Design review of a minibinder against YjcQ

The target is the YjcQ protein from Chitinophagaceae, possibly a single domain of it: MDNTYQTLQTLYRIVREETHPEQYLCTPREMVLHSTFGWDLIHKHLISLAEEGLVILQQLDTPHCYITPEGIELVRSAIPEETEKAGVGLVLNEKLV

The starting binder is: PSAEEYKMNPMDRRIYMEEFGLSDAQFDQVDAWRVAFAMENPNASPDEFFESLVAFVAEVKAQ

Computed backbone of the complex, before any changes:
Amino acid sequence: MDNTYQTLQTLYRIVREETHPEQYLCTPREMVLHSTFGWDLIHKHLISLAEEGLVILQQLDTPHCYITPEGIELVRSAIPEETEKAGVGLVLNEKLV
Amino acid sequence: PSAEEYKMNPMDRRIYMEEFGLSDAQFDQVDAWRVAFAMENPNASPDEFFESLVAFVAEVKAQ
Repeated sequence: MDNTYQTLQTLYRIVREETHPEQYLCTPREMVLHSTFGWDLIHKHLISLAEEGLVILQQLDTPHCYITPEGIELVRSAIPEETEKAGVGLVLNEKLV
Repeated sequence: PSAEEYKMNPMDRRIYMEEFGLSDAQFDQVDAWRVAFAMENPNASPDEFFESLVAFVAEVKAQ
């Protein structure tokens, strides 16, 4: 199981209700409160995700992060519920999972 | 998945205690619950986790 993806899902879920999710600068506090993982592991995941271009780490007083458009697309394409919202006429029981 | 994946450091502990207004004993209860929840519900969404967390914290603080 790739736990790194779970951290990307957490970030997306925090910001998905924002008008501009890719502009919402997420704090370590928010990530810890919404994840079952502790910060040490979350931070390692975020570094790896940043190397893949899926998040951006911005070191302010603490390491803040935000999701990139590429990260949004990855989560949306991998989650059947998000994909279904994008494709009204699709039959999702044909191995979209 | 092992308990190490869910281990909280002192920063995590402080974040929880400050956010929810927990004593050391209350945090220990929340932490034990949190690990059990994660192991029993590996497919829970972040939303499901957070809603359950808030509910459990409310129970602990009502004691």

All structures and binding effects described here are inferred by computation, not measured.

The first design combines E5->F and Y16->S in the binder and is predicted to be strongly deleterious. Originally, loop residue E5 hydrogen-bonds to target N3 and rests against target L41, while Y16 in helix 1 covers target V32 and L33. The variant cannot be placed reliably on the target. Phenylalanine cannot make that hydrogen bond and serine offers little hydrophobic cover, so either change could be responsible. The starting binder remains the incumbent, the best design so far, on which each new one is built.

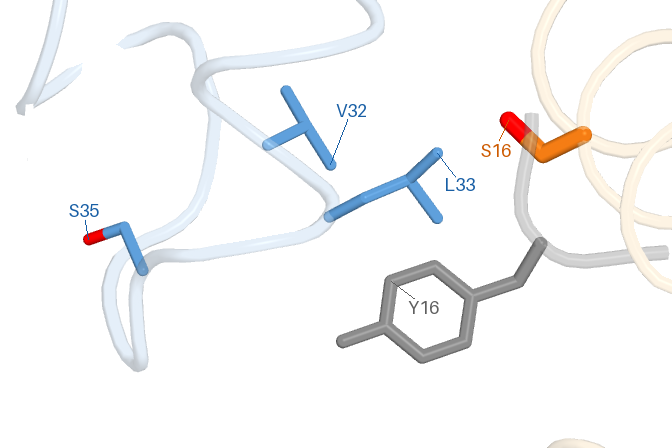
Y16->S is laid onto the earlier pose near target V32, L33 and S35, with the old side chain gray, the new one orange and target residues blue. Dashes in these pictures mark polar contacts in a single prediction; a bond that most other predictions lack is treated as absent in the text.

The change D12->P is expected to reduce affinity sharply. Binder D12, in helix 1, fits against target V32, G38 and W39 and hydrogen-bonds to the W39 backbone. No dependable complex emerges with proline, which probably forfeits that bond and may also distort the helix.

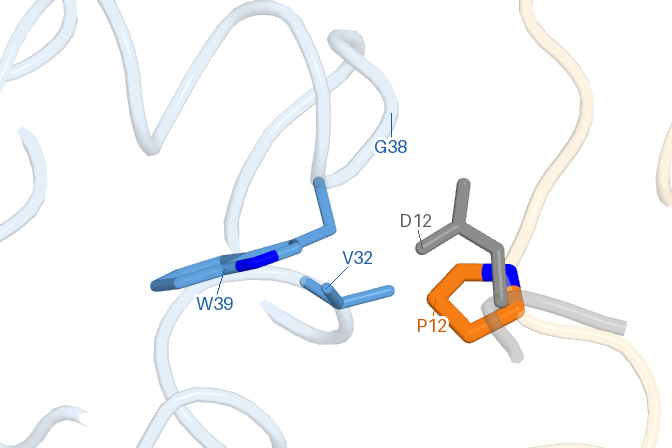
D12->P is overlaid on the earlier pose beside target V32, G38 and W39.

Pairing Y6->P with I15->E is predicted to be severely damaging. In the incumbent, loop residue Y6 lies against target T36 and F37, and I15 in helix 1 meets target R29, V32 and L33. The new binding mode is uncertain. Losing an aromatic ring and putting a charge against hydrophobic side chains are both plausible costs, which this design does not separate.

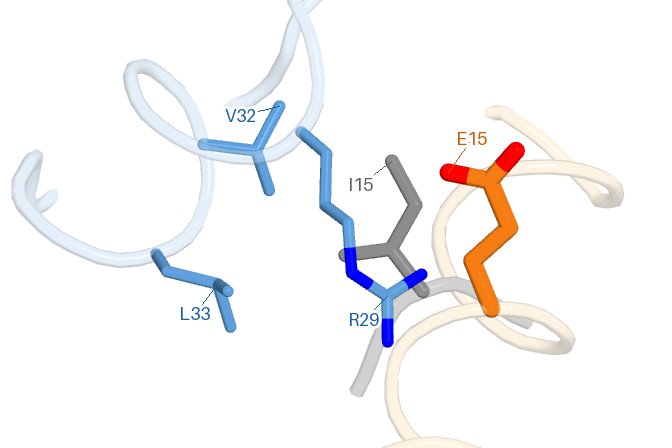
I15->E is superimposed on the earlier pose with target R29, V32 and L33.

Together, E5->Y and F50->Y are expected to enhance affinity. Binder Y5 keeps the hydrogen bond to target N3 and the contact with L41, and adds packing against target N3 and F37. In helix 3, Y50 retains the phenylalanine's contact with target H34 and also reaches L33. Tyrosine may suit these mixed surfaces because it offers both a ring and a polar tip, though neither change can be credited alone. Both carry forward in the new incumbent.

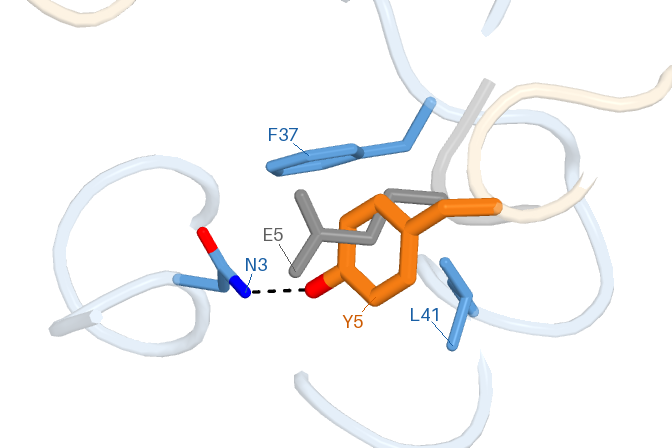
E5->Y is shown with target N3, F37 and L41.

With D12->V, the predicted effect is strongly deleterious. Valine still touches target V32 but gives up G38, W39 and the backbone hydrogen bond. Nearby, binder Y5 loses its bond to target N3 and its packing with target F37, and binder N9 loses its bond to target D40. Taken with the proline result, this suggests that the aspartate is a polar anchor that also helps position the preceding loop.

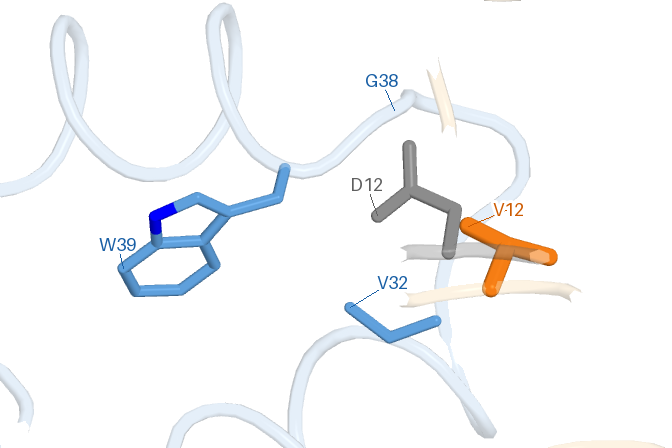
D12->V appears beside target V32, G38 and W39.

In helix 2, A38->L is expected to reduce affinity. Leucine meets target T36 just as alanine does and finds no new partner, while binder F49 loses contact with target H34. The extra bulk may disturb the fit of neighboring side chains.

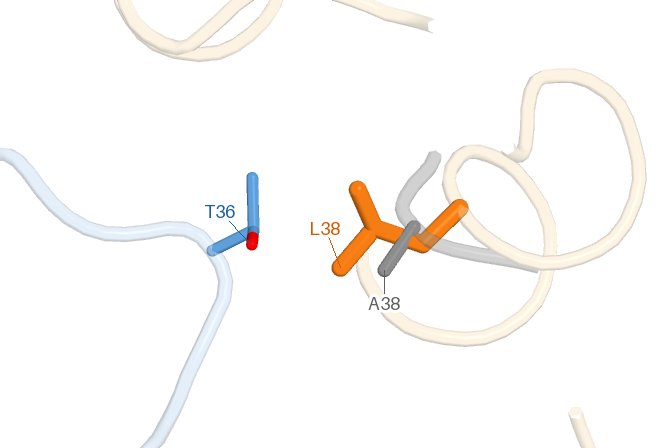
A38->L is shown against target T36.

A design carrying D47->E and L53->A, both in helix 3, is predicted to be deleterious. Glutamate preserves the aspartate's salt bridges to target R13 and R16, packs against R13 and adds a bridge to target K85. Alanine gives up only the leucine's glancing contact with target L33. These contacts do not explain the outcome. The longer acid may cost more to hold in place, or the leucine may support the binder's own fold.

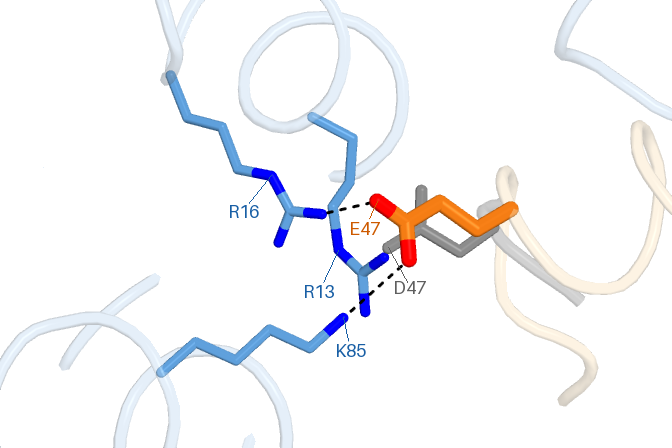
D47->E is drawn with target R13, R16 and K85.

Combining M11->W with A38->N is predicted to be damaging. Binder M11, in helix 1, rests on target W39, whereas tryptophan finds no lasting contact. Binder N38 continues to touch target T36. A flexible methionine may fit where a rigid ring cannot, but enlarging position 38 could also contribute.

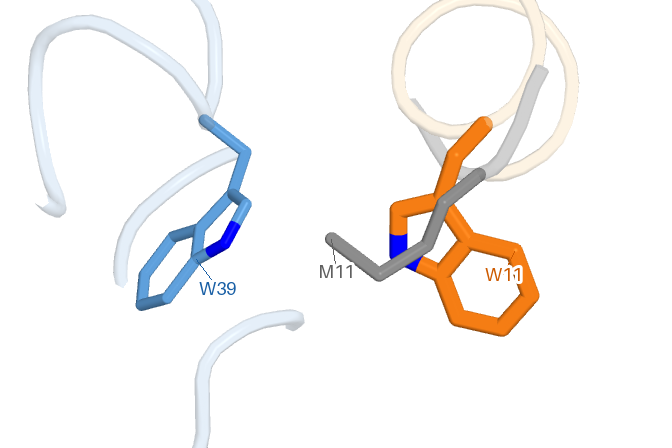
M11->W appears next to target W39.

The loop change M8->S is predicted to be beneficial. Methionine only grazes target V32, and serine has no persistent partner. Elsewhere, binder M11 gains target P28 and binder F37 gains target T36, while binder Y6 lets go of T36. The benefit therefore looks indirect, perhaps because removing a large, little-used side chain lets its neighbors settle. This design becomes the incumbent, carrying Y5, S8 and Y50.

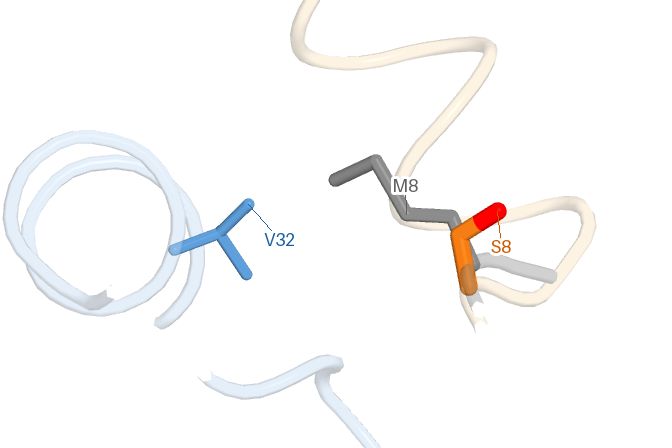
M8->S is shown near target V32.

On its own, I15->E is expected to reduce affinity greatly. Isoleucine sits against target R29, V32 and L33, and the glutamate variant has no trustworthy placement. The change is thus damaging in the model even without a proline at position 6. Any attraction to target R29 is probably outweighed by the cost of burying a carboxylate beside two hydrophobic residues.

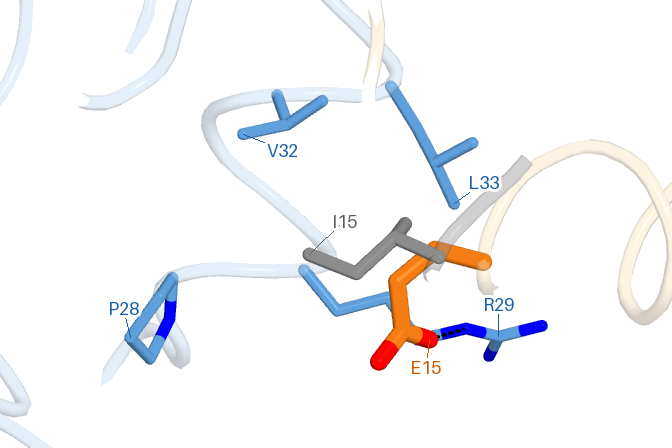
I15->E is drawn among target P28, R29, V32 and L33.

At the same position, I15->F is predicted to be highly damaging. The isoleucine's contacts with target R29, V32 and L33 give way to an unresolved binding mode. Since both a charged and an aromatic replacement fare badly, the site seems to need a compact aliphatic shape as well as hydrophobicity.

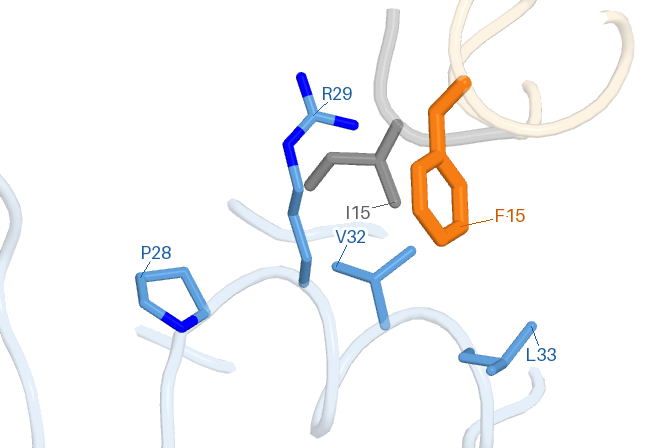
I15->F is drawn among target P28, R29, V32 and L33.

The helix 3 change E48->N is predicted to be neutral. Neither side chain engages the target consistently, which may explain why the charge is dispensable. Binder R34 gains packing with target T36 without a clear benefit, and the incumbent keeps E48.

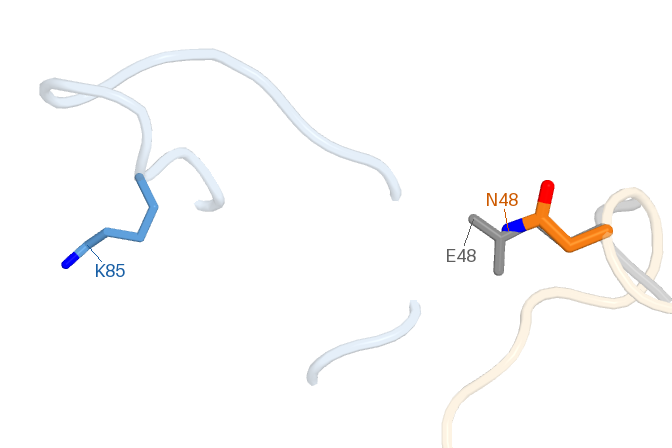
E48->N is shown with target K85.

For S45->Y, in the loop before helix 3, a large reduction in affinity is expected. Serine just brushes target R13, while tyrosine reaches target Q9 and I79 and the binder shifts. Binder P1 now meets target F37, Y6 meets target T36, and Y5 hydrogen-bonds to the backbone of target G38. In exchange, Y5 loses target F37, M11 loses target P28, and N9 loses its bond to target D40. The ring appears to buy its new contacts by displacing the binder from a better fit.

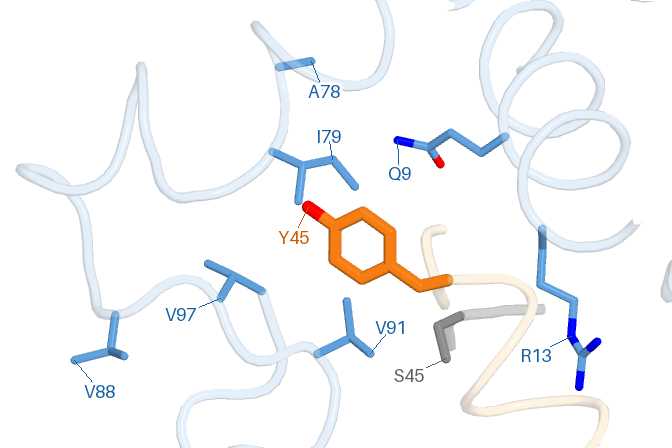
S45->Y is shown with surrounding target residues, including Q9, R13 and I79.

Adding a hydroxyl through F49->Y is predicted to be strongly deleterious. Either ring at this helix 3 position lies along target H34, S35 and T36, but with tyrosine, binder M11 loses target P28 and binder F37 loses target T36. These modest losses do not fully explain so large an effect. The hydroxyl may be crowded or buried without a partner.

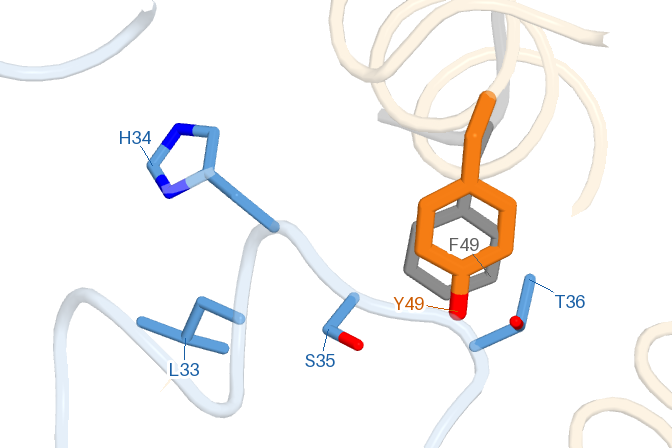
F49->Y appears alongside target L33, H34, S35 and T36.

D47->W is expected to reduce affinity severely. The incumbent's aspartate pairs with both target R13 and R16, and no credible docking is found once it is replaced. A bulky, neutral ring cannot form those salt bridges, which may be why this design fares worse than the earlier one that keeps an acid here.

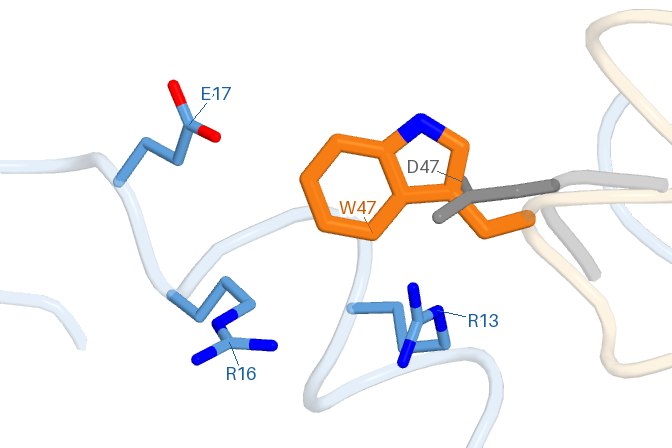
D47->W is drawn near target R13, R16 and E17.

Making N43->V and F49->D together is predicted to be very damaging. Binder N43 lies in a loop with no regular target contact, whereas F49 covers target H34, S35 and T36. The variant's position on the target is undetermined. Trading that ring for a small charged group is the likelier cause, although an effect of valine on the loop cannot be excluded.

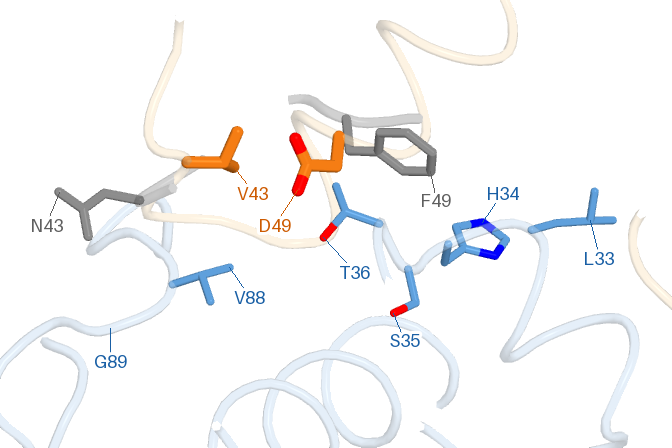
F49->D and N43->V are laid onto the earlier pose with target L33, H34, S35, T36, V88 and G89.

The loop change N9->S is predicted to be advantageous. Asparagine hydrogen-bonds to target D40, while serine only skims target W39 and D40. Binder F49 gains target L33, and binder M11 loses target P28. The contacts give no clear reason for the gain, though a shorter side chain might let the binder seat better overall. The change is kept.

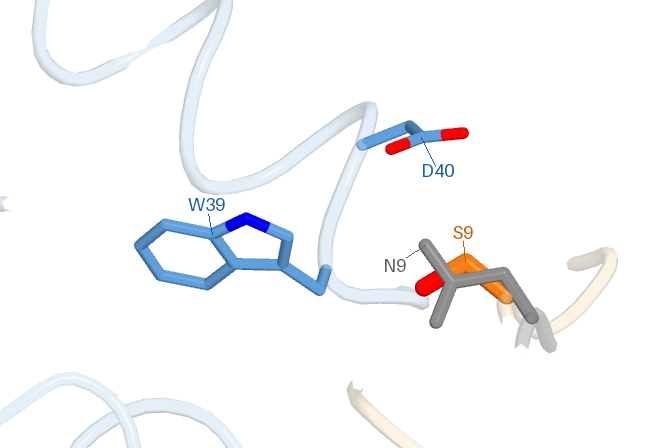
N9->S is shown beside target W39 and D40.

The best design overall carries E5->Y, M8->S, N9->S and F50->Y. Together these are expected to enhance affinity greatly over the starting binder, and the interface is modelled with confidence. Its sequence is: PSAEYYKSSPMDRRIYMEEFGLSDAQFDQVDAWRVAFAMENPNASPDEFYESLVAFVAEVKAQ

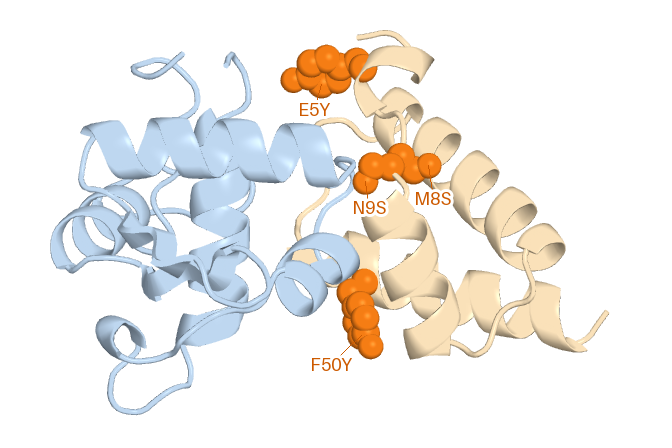
The whole final complex has the target in pale blue and the binder in pale orange, with side chains that differ from the start as orange spheres.

The predictions favor a binder that covers the target's stretch from V32 to W39 with closely fitted hydrophobic side chains. On the binder, that means isoleucine at 15 against target V32 and L33, and phenylalanine at 49 along target L33 to T36. Binder M11, Y16 and F20 extend this cover, although none is tested alone, and alanine is preferred to leucine at 38, facing target T36. Tyrosines at binder positions 5 and 50 are favored as a pair, and small serines at loop positions 8 and 9.

Around that packing, the predictions favor specific polar anchors: binder D12 for the backbone of target W39, and an acid at 47, with aspartate the safer choice, for target R13 and R16. Binder E18 and E19 also form salt bridges with target R29, but their contribution is untested. The predictions argue against charge or aromatic bulk at binder position 15, even an added hydroxyl at 49, proline or valine at 12, and large rings at 45 or 47. They favor preserving the fit of the whole interface over adding a local contact that disturbs it.